The target is an outer membrane protein beta-barrel domain-containing protein from Flavihumibacter.

Target sequence, possibly one domain of the protein: MKKLLMLAGALCSCVALHAQTNFTRNAVYLEAGGNGLFGALNYEYQFSHKPGFGIRAGLGFYAEYGVHPTIPVAINYLVPLKNELQFLEAGLGLTPTLEFNRQSKDVITVDLVSYIVPSFGFRKHTRNNYMWRINFSPILNADPFLPWIGFSYGKRF

Starting nanobody (VHH), numbered sequentially along the chain: QVQLQESGGGLVQPGGSLRLSCAASGLTFFGYLIGWFRQAPGKEREFVAMIKSFRGGADYADSVKGRFTISRDNGKNTVYLQMDSLKPEDTAVYYCAAINPGYSYYDDPDAYESWGQGTQVTVSS

In silico complex, binder last:
């Protein structure tokens, strides 16, 4: 009788510990580089309580002959490694950008250019729901082609 | 602050080709628009071509479209102007220049804050 109660108590404790490690699905993070180009503030939502597919959208910019706002969007996939706190991340992003060109005093044009930004990298979650990412995120349709990288830091919830 | 140095000028026959180079150095290279201008004797300095540093987009004066090509090598911090099918009318001193990424018009030479010393291009028989 006592041995069964101790085993049941141990099993309940293990179940409670696993329940406390449920995957949080929301994140907000800042990114330097990456698919926001120079910098961005992103919101990400993971579709499941397990690491897997997610979606990200943000507000970013780059600066060259003025400041050009970007709206990075992406889908991603998280492959858990160790402790489900470390991941490989793959993603495919689109980055609509408003580009302002000032040819002359009387001619200012606004172009909408969308960049295609796949990404591959490493992502870490902490036990207190902070996160960081480092990724290789080439900009496929830059002219010239642009190998690019990103670094992110933020909070999950 | 960007410092610029041109090279590649010279004498060439009509229909020939030259490639001008503009080496850029300084604390900030990103975010500058690099342009080429030319000045023939007795004429005002006129816009030839420009290129952005990040995206690499380019624009050309109508008189040189289809004959001149601007390009950039970010690894060497150098902008090139490939001039093909040269005409005697292309004879001028060619300057490269940089705009700070501020509020300026790129076909106006007064908007450029850094200039090279110029390189002579002469097209004659």
């Amino acid at each position: 009788m006592k041995k069964l109660l101790m085993l049941a108590g141990a099993l309940c404790s293990c179940v409670a510990l696993h329940a406390q490690t449920n995957f949080t699905r929301n994140a907000v993070y800042l990114e330097a580089g990456g698919n926001g180009l120079f910098g961005a503030l992103n919101y990400e939502y993971q579709f499941s309580h397990k690491p897997g597919f997610g979606i990200r959208a943000g507000l970013g910019f780059y600066a060259e002959y003025g400041v050009h706002p970007t709206i990075p969007v992406a889908i991603n996939y998280l492959v858990p490694l160790k402790n489900e706190l470390q991941f490989l991340e793959a993603g495919l992003g689109l980055t609509p950008t408003l580009e302002f060109n000032r040819q002359s005093k009387d001619v200012i044009t606004v172009d909408l250019v969308s960049y295609i930004v796949p990404s591959f990298g490493f992502r870490k979650h902490t036990r207190n729901n902070y996160m960081w990412r480092i990724n290789f995120s080439p900009i496929l349709n830059a002219d010239p082609f642009l190998p690019w990288i990103g670094f992110s830091y933020g909070k999950r919830f | 602050q960007v410092q610029l140095q041109e090279s590649g000028g010279g004498l060439v026959q009509p229909g020939g080709s030259l490639r001008l180079s503009c080496a850029a150095s300084g604390l900030t290279f990103f975010g500058y628009l690099i342009g080429w201008f030319r000045q023939a004797p007795g004429k005002e300095r006129e816009f030839v071509a420009m290129i952005k540093s990040f995206r690499g987009g380019a624009d050309y004066a109508d008189s040189v479209k289809g004959r001149f090509t601007i390009s950039r090598d970010n690894g060497k911090n150098t902008v090139y102007l490939q001039m093909d099918s040269l005409k005697p009318e292309d004879t001028a001193v060619y300057y490269c220049a940089a705009i700070n990424p501020g509020y300026s018009y790129y076909d106006d030479p007064d908007a450029y804050e850094s200039w090279g010393q110029g390189t002579q291009v002469t097209v004659s028989s």

All structures and outcomes here are computed, so each ranking reflects predicted binding rather than a measurement.

What happens when F54R and R55Y are made in the binder's CDR2? The variant ranks lower than the starting design, which remains the baseline. F54 lies against a largely hydrophobic target patch of L37, F38, Y62, I139, L146 and W148, while R55 forms a salt bridge with target E99. The variant cannot be placed reliably. A charge facing that patch is a plausible cause, though the two substitutions cannot be separated.

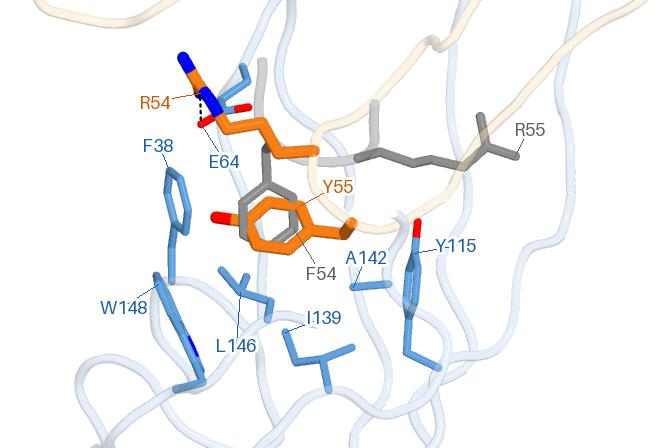
F54R and R55Y near target F38, E64, Y115 and W148, with old side chains gray, new ones orange and target residues blue. Dashes in these pictures mark polar contacts in a single prediction; the discussion ignores those that don't recur across predictions.

How does the binder respond to N100P and D107G in CDR3? It ranks higher, and both substitutions enter the baseline. N100 has no lasting contact, and proline only grazes target Y65. Glycine at 107 gives up packing against target S104 but keeps the backbone hydrogen bond to Q103, a residue that binder F47 and D59 now also reach. Some hydrogen bonds to target Y65 and N101 are lost. Proline restricts a backbone and glycine frees it, so together they may let the loop settle differently.

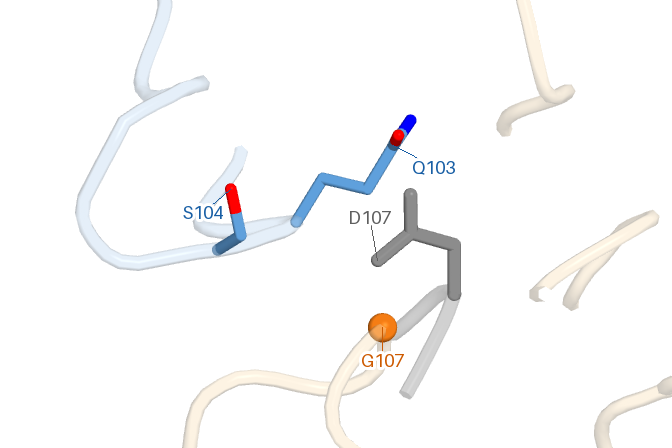
D107G beside target Q103 and S104.

What do F54A and R55G do in CDR2? This step ranks lower and is dropped. The substitutions remove the ring that meets target F38, Y62, L146 and W148, along with the arginine that bonds to Y62, Y115 and E99. No dependable pose emerges, perhaps because too little side chain remains to cover this surface.

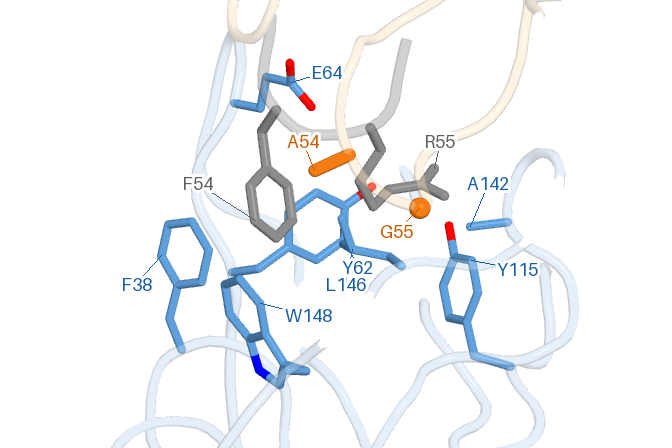
F54A and R55G with target F38, Y62, Y115 and W148.

How does the design fare with Y32D in CDR1 and Y106D in CDR3? It ranks far lower, so the baseline stands. Binder Y32 only brushes target Y65, whereas Y106 rests on target N101, R102 and Q103 and pairs its backbone with R102. The variant's position is uncertain, but the old contacts make Y106D the likelier cause, since a short, charged aspartate cannot supply a ring's broad surface.

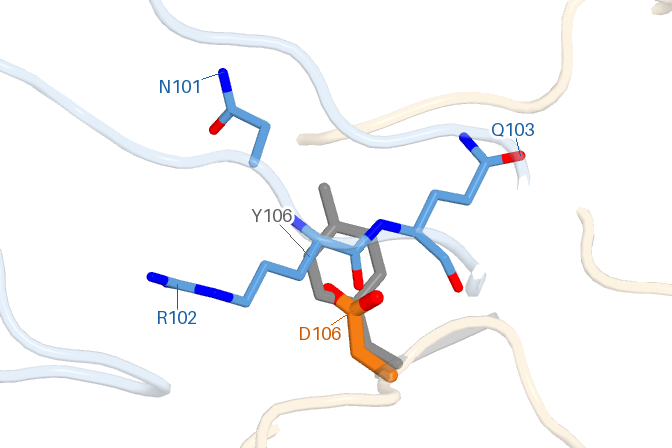
Y106D laid onto the earlier design's pose, beside target N101, R102 and Q103.

Where do S53L and R55T in CDR2 leave the design? It ranks higher and becomes the baseline. Leucine loses serine's side-chain hydrogen bond to target E64 but retains the backbone one. Threonine gives up the salt bridge to target E99, yet sits against Y62 and Y115 and makes backbone hydrogen bonds to E64 and D143. Binder R72 and N74 also reach target P144, with R72 bonding to the D143 backbone. The salt bridge is therefore dispensable here, and a compact residue may help the loop fit.

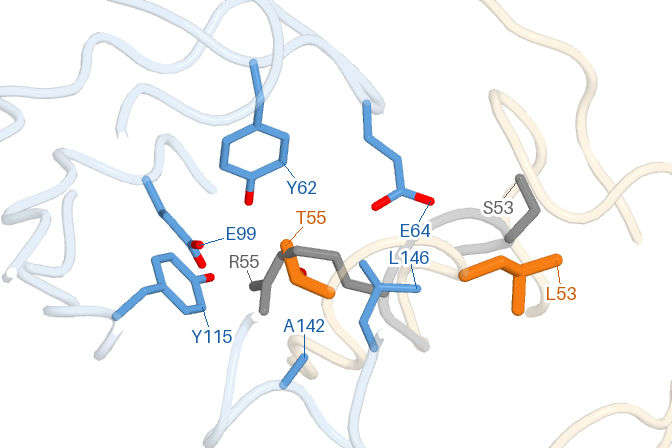
S53L and R55T among target Y62, E64, E99 and Y115.

What follows from F54L in CDR2 with S104F in CDR3? The rank is about level, and neither is carried forward. Leucine still meets target F38, L146 and W148 but loses Y62. The new F104 leans on target R102, while binder Y105 loses target I108. An aliphatic side chain seems able to serve at 54, although a gain from one substitution could mask a loss from the other.

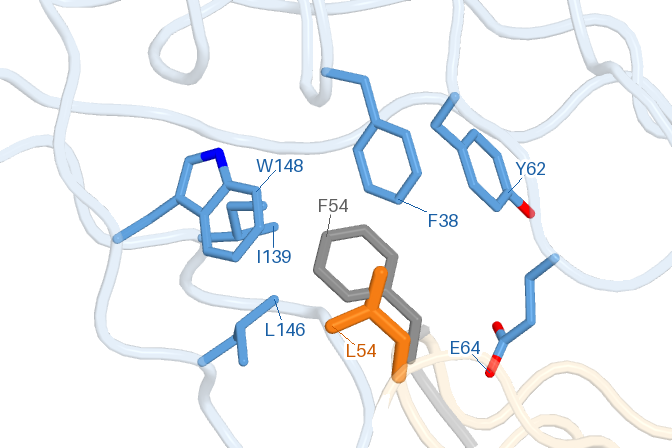
F54L facing target F38, Y62, L146 and W148.

What is the effect of L33A in CDR1 together with G102L and S104F in CDR3? The design ranks far higher, and all three join the baseline. A33 still touches target Y65, and binder M50 and K52 now lie against that ring too, with K52 regaining a hydrogen bond to target N101. Binder F104 rests on target G66, where serine only skimmed Y65, and L102 has no persistent contact. Shortening residue 33 may make room for Y65 to nestle into the binder, but no substitution can take the credit alone.

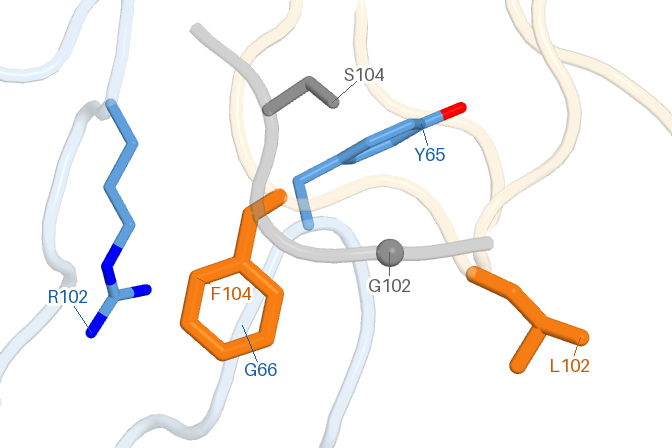
G102L and S104F near target Y65, G66 and R102.

How do P101Q and Y106A in CDR3 compare with this baseline? They rank far lower and are discarded. Glutamine reproduces proline's contacts with target E64 and Y65. Alanine keeps its contact with target Y65 and the backbone pairing with R102, but no longer covers N101, R102 and Q103. Binder F54 and T55 also lose contacts with target E64. The missing ring is the likelier explanation, suggesting that backbone pairing at 106 is not enough.

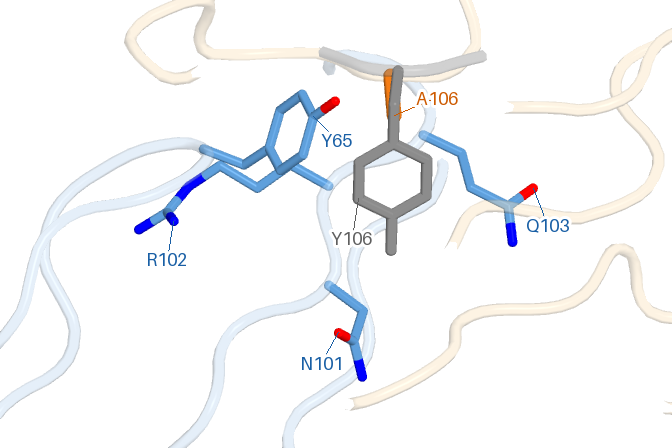
Y106A with target Y65, N101, R102 and Q103.

What comes of F54D in CDR2 and Y105R in CDR3? The variant ranks far lower, leaving the baseline unchanged, and has no trustworthy pose. Aspartate would bring a negative charge to the hydrophobic patch, near target E64. Arginine would replace a ring lying along target R102 to K105, putting a positive charge beside two basic residues. Either mismatch could account for the result.

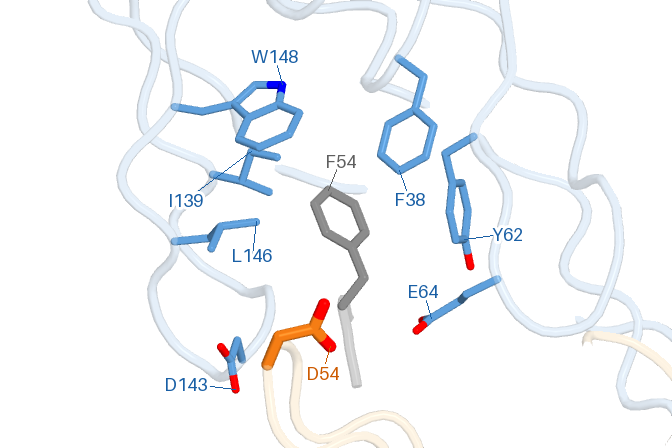
F54D laid onto the earlier design's pose, near target F38, Y62, E64 and W148.

How does the binder take D59E in CDR2 with Y106H and G107I in CDR3? It ranks far lower, and the set is rejected. Glutamate loses aspartate's hydrogen bond to target Q103 and hardly reaches N101. Histidine bonds to target Y65 but leaves N101 to Q103, and isoleucine loses glycine's backbone bond to Q103. Binder F47 loses that residue as well. The combination appears to loosen the hold on this target strand from several sides.

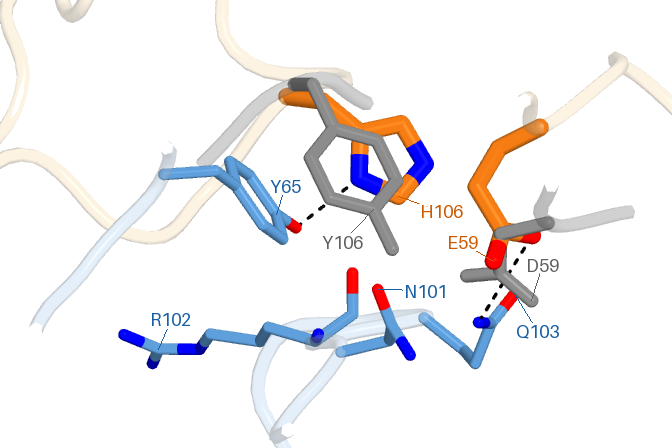
D59E and Y106H near target Y65, N101, R102 and Q103.

What about Y103V and G107E, both in CDR3? This pair ranks far lower and is not kept. Binder residue 103 is only marginally in touch with target Y65 and G66, before and after. Glutamate preserves the backbone bond to target Q103 and adds packing there, while binder F47 loses Q103, and F54 and T55 lose contacts with target E64. A side chain at 107 may displace its neighbors, but the contacts do not clearly explain so large a drop.

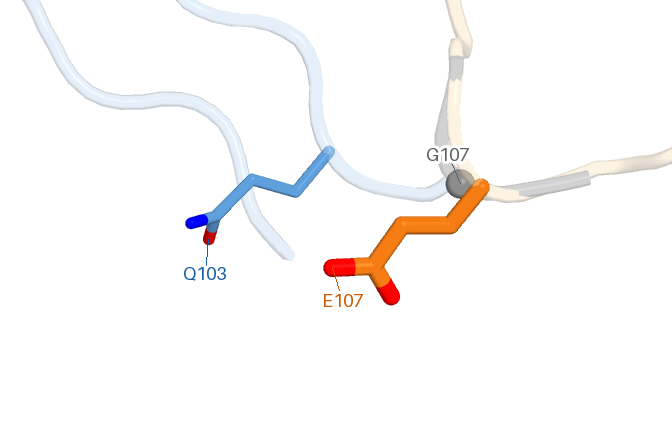
G107E beside target Q103.

What happens with K52W and F54Y in CDR2 plus P101W in CDR3? The design ranks lower, so the baseline holds. W52 spreads across target Y62, E64, Y65, H68, E99 and N101, but lacks lysine's hydrogen bond to N101. W101 reaches target F38 and A63, while Y54 keeps only E64 and leaves the hydrophobic patch. The added bulk, or tyrosine's hydroxyl, may keep residue 54 from seating, and the new contacts do not make up the difference.

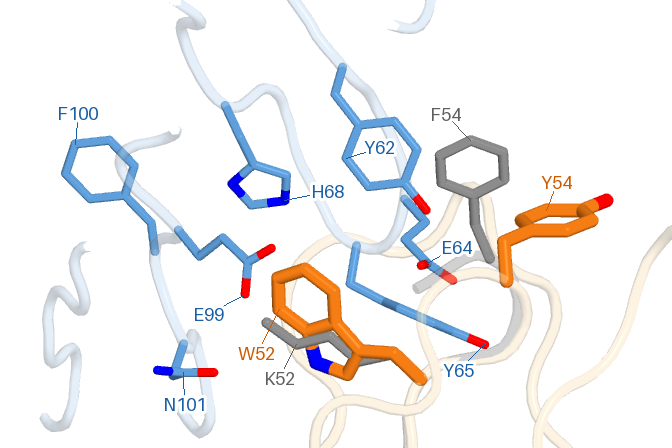
K52W and F54Y with target Y62, E64, Y65, H68 and N101.

Where does a variant with G56L and D59E in CDR2 and G107D in CDR3 stand? It ranks far lower and is set aside, with no reliable placement on the target. Binder G56 sits at the edge of target D143, while D59 and G107 both bond to Q103. Replacing two glycines could strain the loops, and lengthening D59 could disturb its bond. The starting design has aspartate at 107 and does adopt a pose, so that residue does not rule one out by itself.

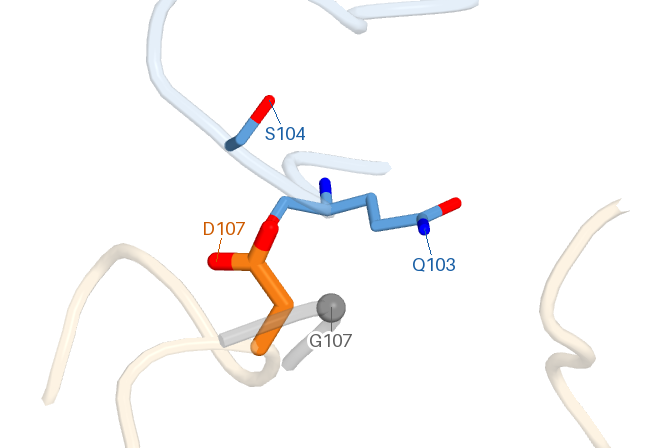
G107D next to target Q103 and S104.

How do D59F in CDR2 and Y105V in CDR3 fare? They rank far lower, and the baseline is retained. Phenylalanine touches target N101 but cannot make aspartate's hydrogen bond to Q103. Valine keeps target R102 and S104 while losing Q103 and K105, and binder Y60 loses its backbone bond to Q103. These losses again point to target Q103 as an anchor.

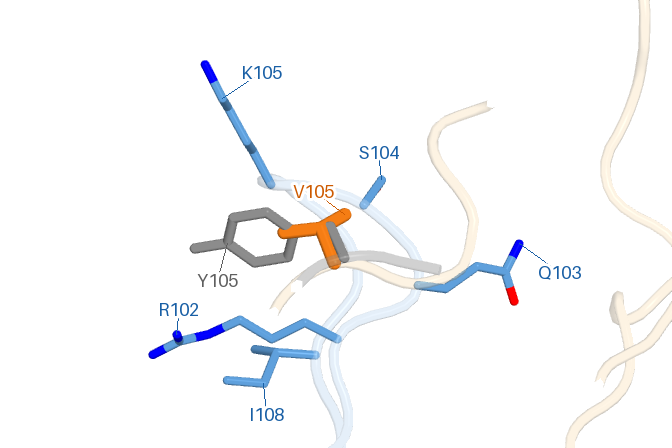
Y105V alongside target R102, Q103, S104 and K105.

What results from Y103P, Y105D and G107F in CDR3? The variant ranks far lower and goes no further. Its pose is unresolved, so only the old contacts offer clues. Aspartate might seem suited to target R102 and K105, but it removes the ring that lies along them. Proline and the loss of glycine could also distort the loop that pairs with target Q103.

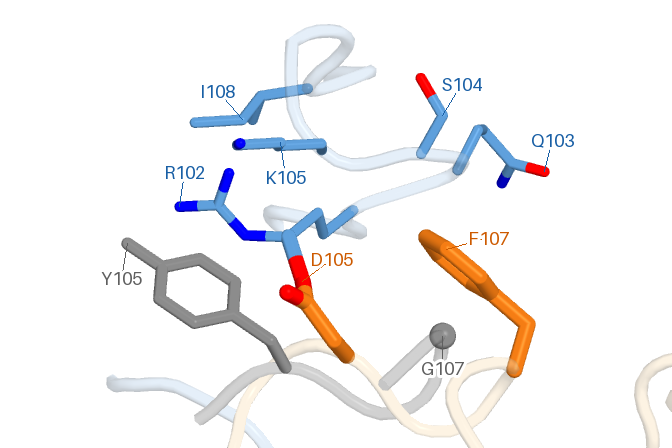
Y105D and G107F by target R102, Q103, S104 and K105.

What does F54L in CDR2 do alongside Y105S and G107Q in CDR3? The combination ranks far lower, yields no convincing pose and is dropped. Leucine at 54 was tolerated earlier, albeit in a different background, so suspicion falls more on CDR3. There, serine is probably too small to span target R102 to K105, and glutamine takes away glycine's freedom beside Q103.

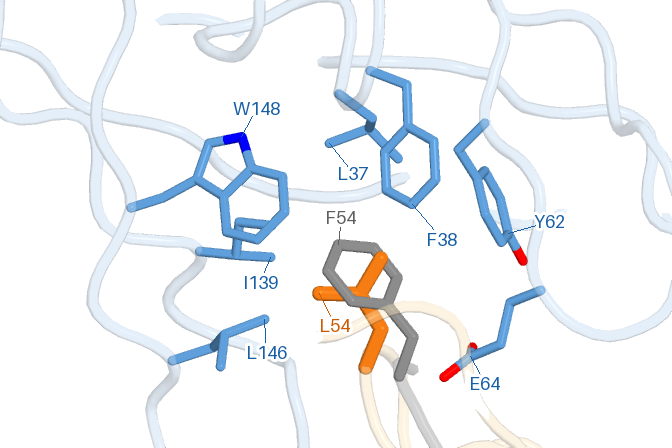
F54L against target F38, Y62, L146 and W148.

How does the design respond to F54W in CDR2 with P100L and Y105F in CDR3? It ranks lower, and the baseline stays. Tryptophan extends to target L37 and I139, and F105 keeps tyrosine's packing while adding target I108. Leucine, like proline, only grazes target Y65. However, binder T55 loses its hydrogen bonds to target E64. The larger ring may shift CDR2, or CDR3 may miss proline's rigidity; in either case, broader packing does not improve predicted binding.

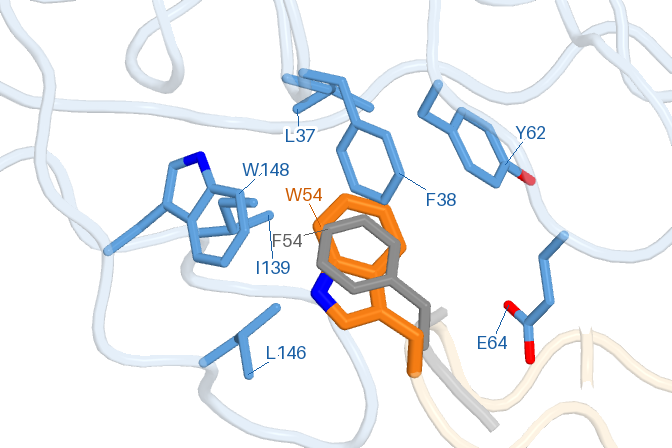
F54W among target L37, F38, Y62, I139, L146 and W148.

The best design overall carries L33A, S53L, R55T, N100P, G102L, S104F and D107G. It ranks far higher than the start, and its interface is predicted with confidence.

Its sequence is: QVQLQESGGGLVQPGGSLRLSCAASGLTFFGYAIGWFRQAPGKEREFVAMIKLFTGGADYADSVKGRFTISRDNGKNTVYLQMDSLKPEDTAVYYCAAIPPLYFYYGDPDAYESWGQGTQVTVSS

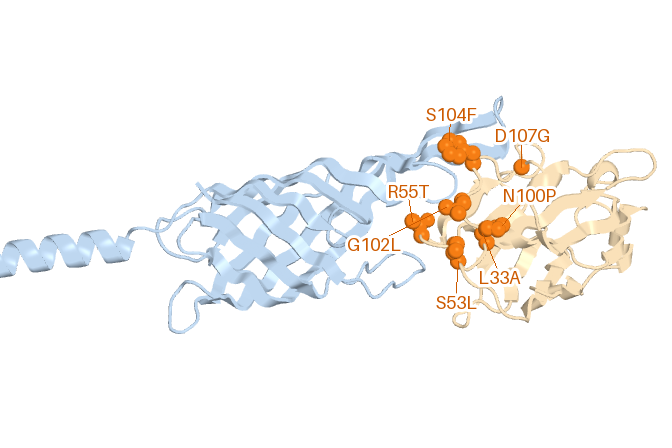
The whole final complex, with the target pale blue, the binder pale orange and side chains that differ from the start as orange spheres.

What does this target want from a binder? Because the substitutions came in groups, preferences at single positions are inferences. At the patch formed by target F38, Y62, L146 and W148, the predictions favor a medium-sized hydrophobic residue at binder 54: phenylalanine, or possibly leucine. Beside it, they favor a compact threonine at 55, which bonds to target E64 and D143, while framework R72 and K76 form salt bridges with D143. Around target Y65, they favor a small residue at 33, packing from M50, K52 and I99, and the backbone bond from P101, with F104 resting on neighboring target G66.

Along target N101 to K105, the predictions favor tyrosines at binder 105 and 106, glycine at 107 and a short hydrogen-bonding aspartate at 59, with framework F47 and Y60 helping to hold target Q103. They disfavor charged or tiny residues at 54, loss of the ring at 105 or 106, a side chain at 107, and extra bulk that comes at the cost of hydrogen bonds to target E64, N101 or Q103.